# Reshaping a minibinder for a Sphingobium transcriptional regulator

We start with a 69-residue minibinder whose three helices all rest against the target, a winged helix-turn-helix transcriptional regulator from an unclassified Sphingobium.

The target, possibly one domain of the protein: MRQVLFGVLSVVSANPGINQANVGRVLGIARPNMVALVTELTGHGWVERHADNVDRRAFALNLTAAGEQALTRALDLIKEHEEHMLRGLNASDRRTLIKLLARIETRADGT

The starting binder: DEKEDAKKAFKTLVRIVLKKKGFYKDEDELEEQVDKAIKFYSKFFKKHDPKDPFSLHGIFFLLFLFSSN

In silico complex, binder last:
Amino acid sequence: MRQVLFGVLSVVSANPGINQANVGRVLGIARPNMVALVTELTGHGWVERHADNVDRRAFALNLTAAGEQALTRALDLIKEHEEHMLRGLNASDRRTLIKLLARIETRADGT
Amino acid sequence: DEKEDAKKAFKTLVRIVLKKKGFYKDEDELEEQVDKAIKFYSKFFKKHDPKDPFSLHGIFFLLFLFSSN
Repeated sequence: MRQVLFGVLSVVSANPGINQANVGRVLGIARPNMVALVTELTGHGWVERHADNVDRRAFALNLTAAGEQALTRALDLIKEHEEHMLRGLNASDRRTLIKLLARIETRADGT
Repeated sequence: DEKEDAKKAFKTLVRIVLKKKGFYKDEDELEEQVDKAIKFYSKFFKKHDPKDPFSLHGIFFLLFLFSSN
């Protein structure tokens, strides 16, 4: 499964009925690319789409049972990859890494 | 508090990625996108890792998601 497809599945899984445009905003994906990704996901039978109640030109998205299964399999592979990448770090090192990442300044006002 | 550090680390990484992608018009819209991402992914991580929802798993999950085109 391509990483971007996994990203869409993960957002939709946690937010059934989410508007397609809002998925794009959360993932930083432009509307034309979102249209193509949703078409690919429906072609796999992983996502179903419905007319959106707010923006009739957009779709509300839900995962199918097959989509949930594909997501679960991908999560297992990602967890294996994570442990491989982190194999030299003990639990204390990993907590320290999280703490240091939390200290990175990304807002203009330093908050 | 480890949970707060993990949540802040996750939020920091989301902001970095969304700033790089540039799909926002101003800083207020960027922060709204970040807040939505935190809300949406907190539900996801609680479902799949209820003990450690904003752990290194969450951080590497984001790196995996946003490293692709």

The binder's first helix lies along the target's C-terminal stretch, around Leu101 and Thr106. Its second crosses target Val11, Ile18 and Val26, and its third sets leucines and phenylalanines against target Phe6, Ile78 and Leu86.

The structures and binding outcomes here are a computer model's predictions, not measurements. Each variant is built on, and compared with, the best design so far, which we call the incumbent.

## K36M/L65V

With K36M/L65V, the design is expected to be a stronger binder. In helix 2, Lys36 hydrogen-bonds to target Asn22, whereas methionine lies against both Asn22 and Val26, plausibly a better match for that partly nonpolar patch. In helix 3, valine keeps leucine's contacts with target Phe6 and Gly7. Either substitution could be responsible, and both go forward.

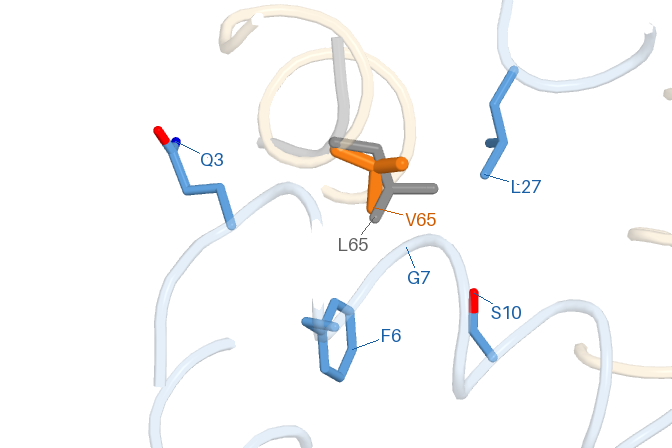
L65V is shown near target Phe6 and Gly7, with the old side chain gray, the new one orange and target residues blue. Throughout, dashed lines are the polar contacts of just the one model drawn; the text counts only contacts that most of the models share.

## D5E/A37K/F66L

D5E/A37K/F66L scores about level with the incumbent, which stays. The longer Glu5 reaches target Lys99, and Lys37 hydrogen-bonds to the backbone of target Val26. However, binder position 66 lets go of target Leu27, so gains and losses may cancel.

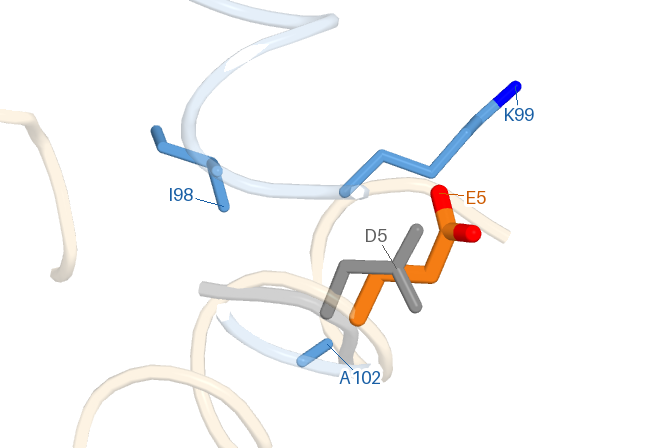
D5E sits beside target Ile98, Lys99 and Ala102.

## E29D/F60L/F66L

E29D/F60L/F66L is predicted to be helpful, and becomes the incumbent. Binder Glu29 has no lasting partner on the target, but the shorter aspartate forms a salt bridge and a backbone hydrogen bond with target Arg25, which binder Gln33 now engages too. Both new leucines keep the contacts of the rings they replace. That suggests Arg25 as the source of the gain, although no variant isolates it.

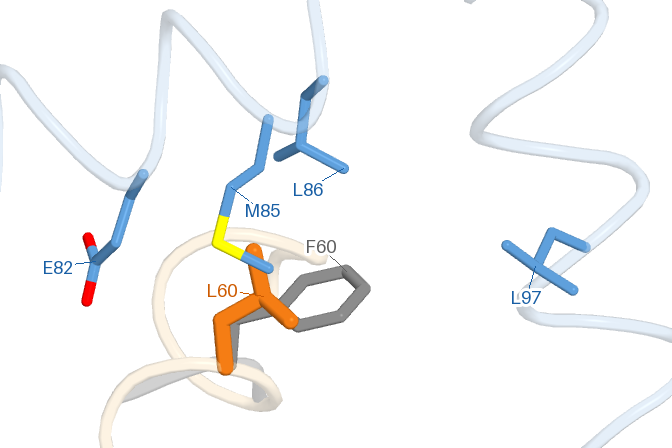
F60L faces target Glu82, Met85 and Leu86.

## K8L/T12I/I16Q

In helix 1, K8L/T12I/I16Q scores far below the incumbent. Leucine cannot make Lys8's hydrogen bond to the backbone of target Ala102. Binder positions 12 and 16 leave target Ile104 and Thr106 for Glu105, and binder Arg15 also loses Thr106. The target's C-terminal loop seems to settle differently against this helix.

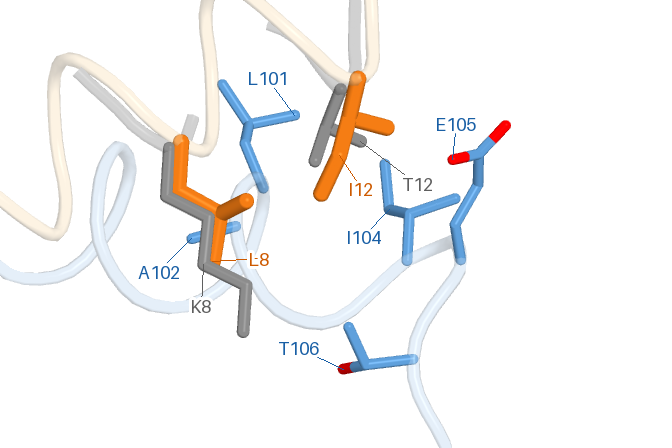
T12I and K8L appear with target Ala102, Ile104, Glu105 and Thr106.

## D29Y/A37Q/Y41F

D29Y/A37Q/Y41F is expected to be a much weaker binder. Uncharged Tyr29 gives up the salt bridge to target Arg25. Phe41 retains most of the tyrosine's packing but, lacking a hydroxyl, loses the hydrogen bonds to target Ser10 and the Gly7 backbone. A new bond from Gln37 to the backbone of target Val26 apparently cannot compensate.

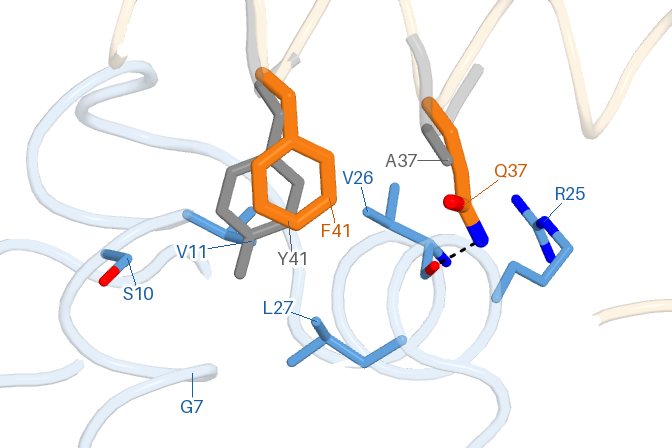
Y41F and A37Q are drawn with target Gly7, Ser10, Val11 and Val26.

## R15Q/K19H/N69Y

The prediction for R15Q/K19H/N69Y is that it is harmful. Gln15 keeps the hydrogen bond to target Thr106 and sheds both the packing and the like-charge proximity with Arg107. Position 19 stays marginal, while Tyr69 gains partners including target Val4 and Ile29. Much of this looks favorable, so the contacts don't readily explain the result.

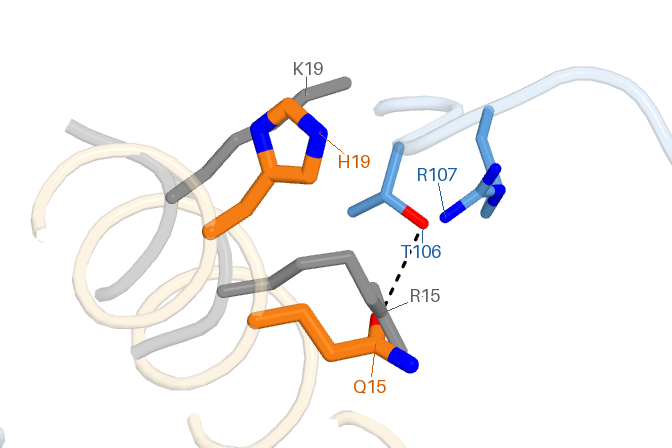
R15Q and K19H lie near target Thr106 and Arg107.

## F23I/H57R

F23I/H57R is predicted to be harmless, with no gain to carry forward. In the binder's first loop, Ile23 trades target Gly28 for Ile29. Arg57 stays against target Glu82 and Glu83, but loses histidine's hydrogen bond and approaches Lys79, whose positive charge may offset the attraction of those acids.

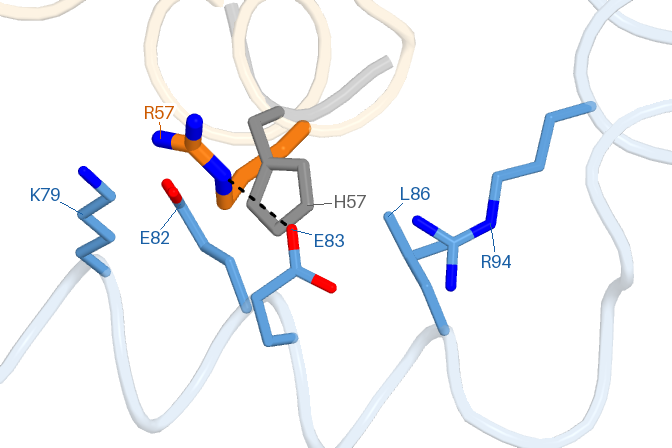
H57R is shown among target Lys79, Glu82, Glu83 and Leu86.

## L13Y/E32A/F40Y

L13Y/E32A/F40Y scores below the incumbent. Tyr40 keeps most of phenylalanine's contacts but loses target Val11, perhaps because a hydroxyl fits poorly against that nonpolar residue. Tyr13 gives up a faint contact with target Leu101, and binder position 32 only grazes target Arg25 either way.

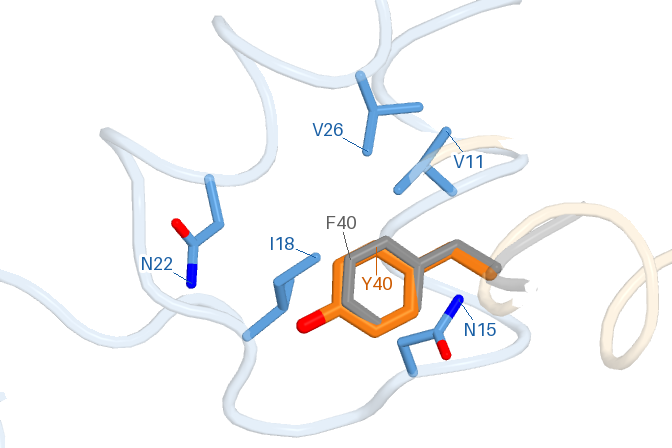
F40Y appears with target Val11, Asn15, Ile18 and Val26.

## A9N/L13F/F40L

A9N/L13F/F40L is predicted to be very harmful. The model cannot place this binder reliably, so we have no new contacts to read. In the incumbent, Ala9 sits against target Leu101 and Ala102, and Phe40 covers target Val11, Ile18 and Val26. Making the former polar and shrinking the latter could disturb both patches.

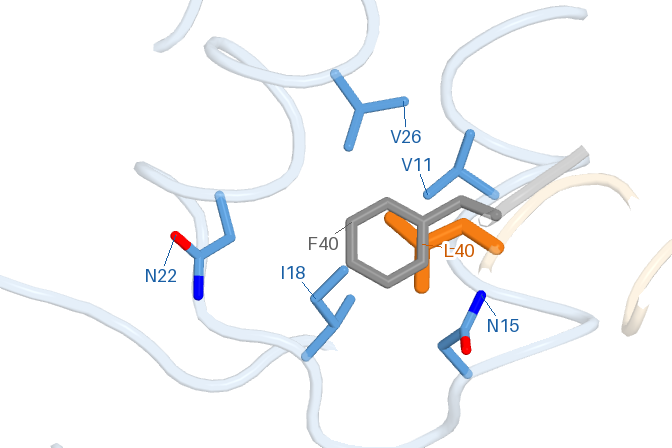
F40L is drawn with target Val11, Ile18 and Val26.

## T12V/F64Y/S68A

T12V/F64Y/S68A scores above the incumbent and replaces it. Valine resembles threonine with a methyl in place of the hydroxyl, and it keeps target Ile104 while adding Thr106. Tyr64 and Ala68 preserve the existing contacts around target Gln3. Farther away, binder Glu32 gains a salt bridge to target Arg25. Better nonpolar packing may contribute, but the credit belongs to the set.

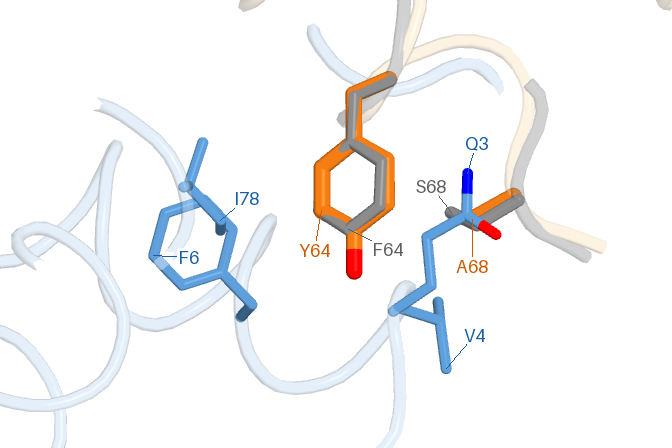
F64Y and S68A face target Gln3, Val4, Phe6 and Ile78.

## K19R/F23L/H57R

K19R/F23L/H57R is expected to bind about as well as the incumbent, and is not kept. Arg19 hydrogen-bonds to the backbone of target Thr106, Leu23 adds target Ile29, and Arg57 forms salt bridges with target Glu82 and Glu83. Yet Arg57 again nears target Lys79, and binder Glu32 loses its salt bridge, which may even things out.

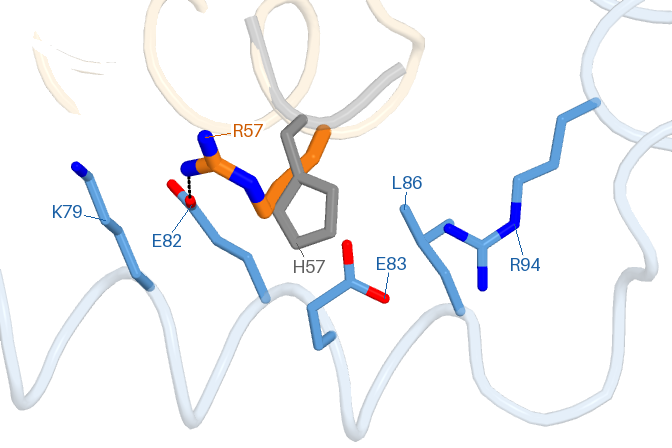
H57R sits by target Lys79, Glu82 and Glu83.

## Y41R/Y64F

We expect a weaker binder from Y41R/Y64F. Restoring Phe64 leaves that position's contacts unchanged. Arg41, however, finds no stable hold, whereas tyrosine hydrogen-bonds to target Gly7 and Ser10 and rests on Val11, Val26 and Leu27. A flexible, charged side chain in this largely nonpolar site is the likelier cause.

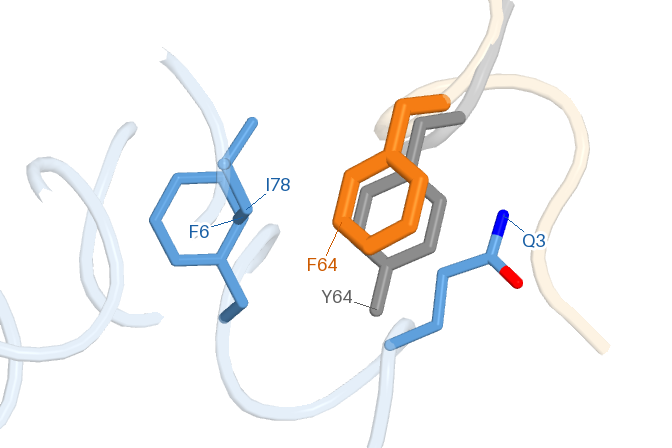
Y64F is shown with target Gln3, Phe6 and Ile78.

## F44N/L56M/L66F

F44N/L56M/L66F scores far below the incumbent. Met56 and Phe66 keep the same target partners as before, but small, polar Asn44 loses the ring's contacts with target Ala14 and Leu75. Nearby, binder Tyr41 loses its hydrogen bonds, so Phe44 may help seat this part of helix 2.

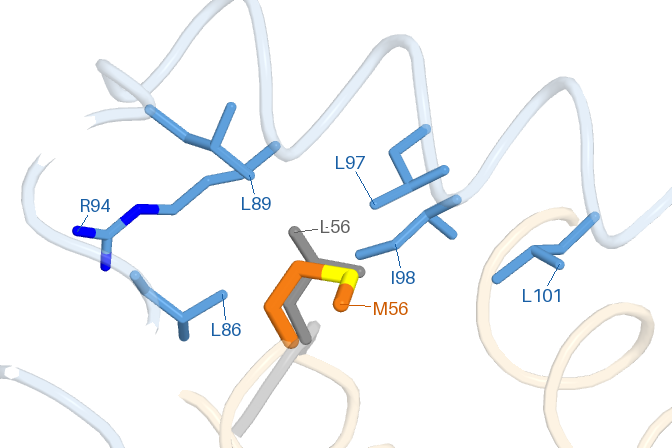
L56M lies among target Leu86, Arg94, Leu97 and Ile98.

## R15L/K43M

R15L/K43M is predicted to be strongly harmful. Leu15 still touches target Thr106, but its side chain cannot hydrogen-bond, and it no longer reaches Arg107. Binder position 43 stays at the fringe of the interface. The missing bond may matter, though binder Tyr41 also loses its hydrogen bonds, a change the local contacts don't explain.

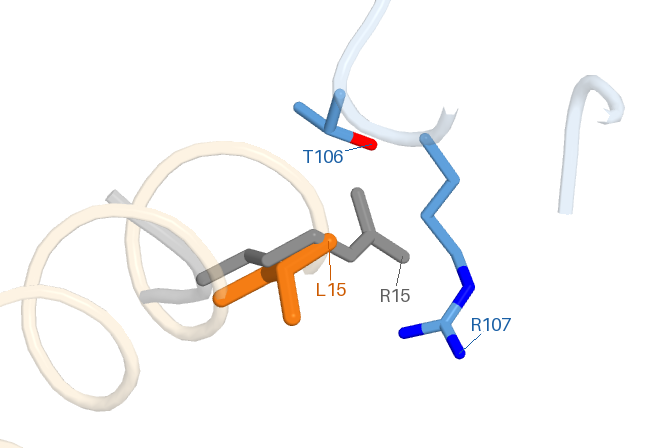
R15L appears beside target Thr106 and Arg107.

## F23K/A37Y/V65I

A much weaker binder is expected from F23K/A37Y/V65I. Lys23 largely abandons the ring's packing against target Gly28 and Ala30, and Ile65 loses target Gly7. Tyr37 hydrogen-bonds to the backbone of target Val26, but its bulk may crowd binder Gln33, which comes away from target Arg25.

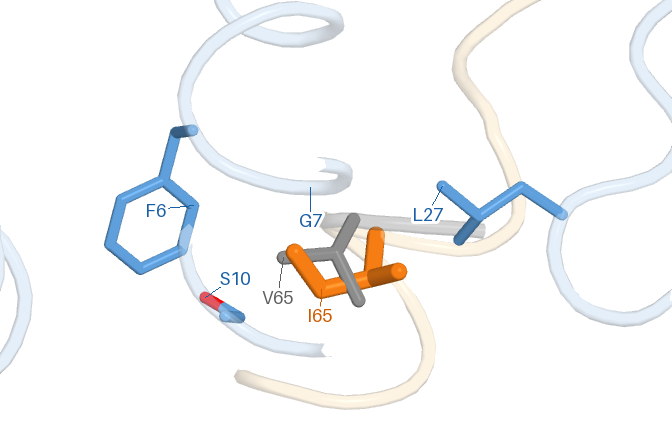
V65I is drawn with target Phe6, Gly7, Ser10 and Leu27.

## H57R/V65I

H57R/V65I scores about the same as the incumbent, which remains in place. Arg57 exchanges histidine's hydrogen bonds for a salt bridge to target Glu82, once more close to Lys79. Ile65 keeps target Gly7 and loses Phe6. Since V65I is tolerated here, the previous drop probably owes more to F23K or A37Y.

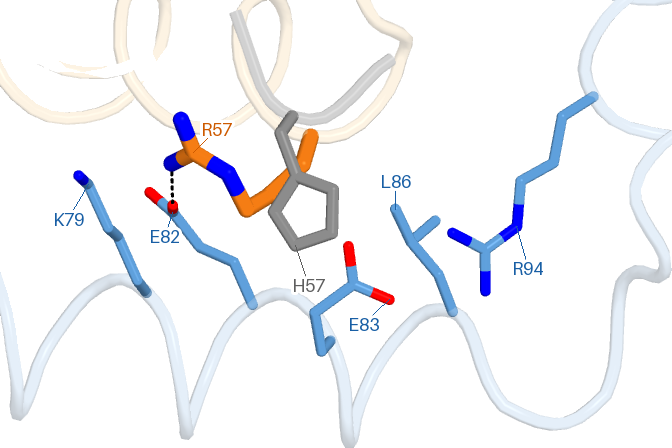
H57R faces target Lys79, Glu82, Glu83 and Leu86.

## F44Y/F61H/A68V

F44Y/F61H/A68V is predicted to be very harmful. Tyr44 and Val68 retain their predecessors' contacts. His61 gains a hydrogen bond to target Glu82 but loses phenylalanine's packing against Ser10 and Leu75, and binder Tyr41's hydrogen bonds vanish as well. A smaller, more polar ring may fill this site poorly.

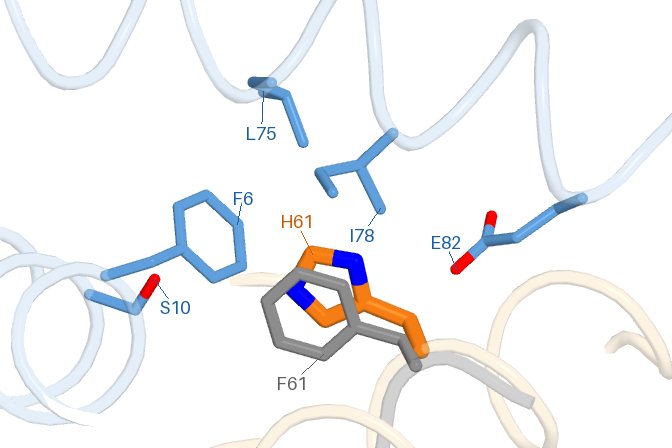
F61H sits among target Phe6, Ser10, Leu75 and Glu82.

## A9V/L56F/A68D

A9V/L56F/A68D scores far below the incumbent. Although both are larger, Val9 loses target Ile98 and Phe56 loses target Arg94. Charged Asp68 leaves target Gln3 and Val4. Binder Val12, Leu13 and Ile16 also lose contacts, as though the added bulk pushes helix 1 away.

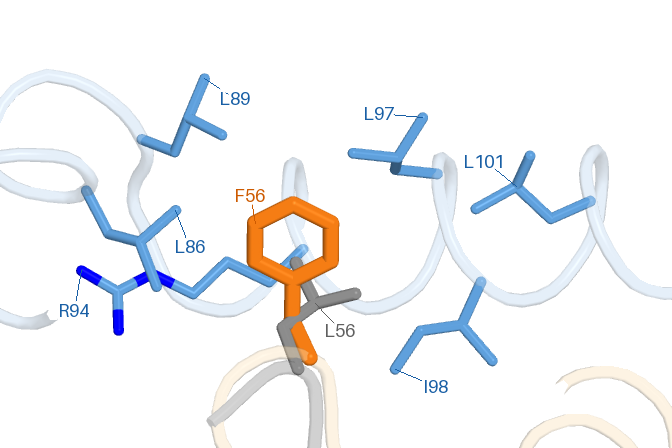
L56F is shown with target Leu86, Arg94, Leu97 and Ile98.

## The resulting design

The best design is the incumbent established by T12V/F64Y/S68A. In all it carries T12V/E29D/K36M/F60L/F64Y/L65V/F66L/S68A. It scores far above the starting design, and its interface is predicted with confidence.

Its sequence: DEKEDAKKAFKVLVRIVLKKKGFYKDEDDLEEQVDMAIKFYSKFFKKHDPKDPFSLHGILFLLYVLSAN

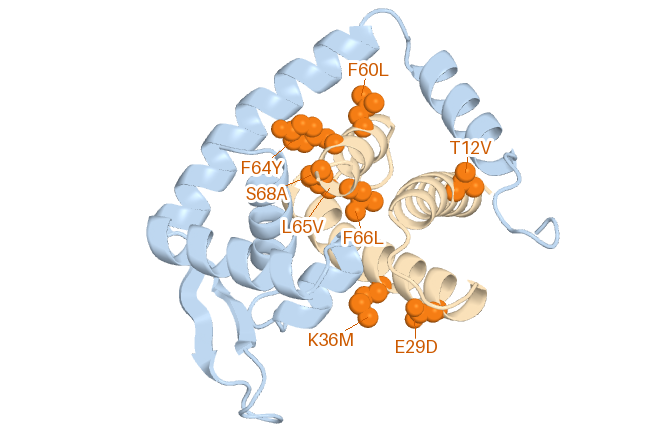
The whole complex has the target in pale blue and the binder in pale orange, with side chains that differ from the start as orange spheres.

## What this target wants

The predictions favor a broad nonpolar face with well-placed polar groups. Because substitutions come in sets, preferences at single positions remain inferences.

On binder helix 2, they favor phenylalanine at 40 and 44 and tyrosine at 41, whose ring packs while its hydroxyl can bond to target Gly7 and Ser10. Every variant seen to lose those bonds scores lower. Acidic Asp29 and Glu32 suit target Arg25, with binder Met36 packing alongside.

On helix 3, they favor aromatic rings at 61 and 64 against target Phe6, while aliphatic residues suffice at 56, 60, 65 and 66. Arginine at 57 shows no predicted advantage over histidine. On helix 1, they favor small Ala9, nonpolar Val12, Leu13 and Ile16, and Arg15 reaching target Thr106. In the binder's loops, a hydrophobic residue suits position 23 and a small, neutral one suits 68.

The predictions argue against extra bulk at binder positions 9 and 13, a large ring at 37, charge at 23, 41 or 68, and smaller or more polar replacements for the rings at 40, 44 and 61. Here a new hydrogen bond seldom appears to repay the loss of established packing.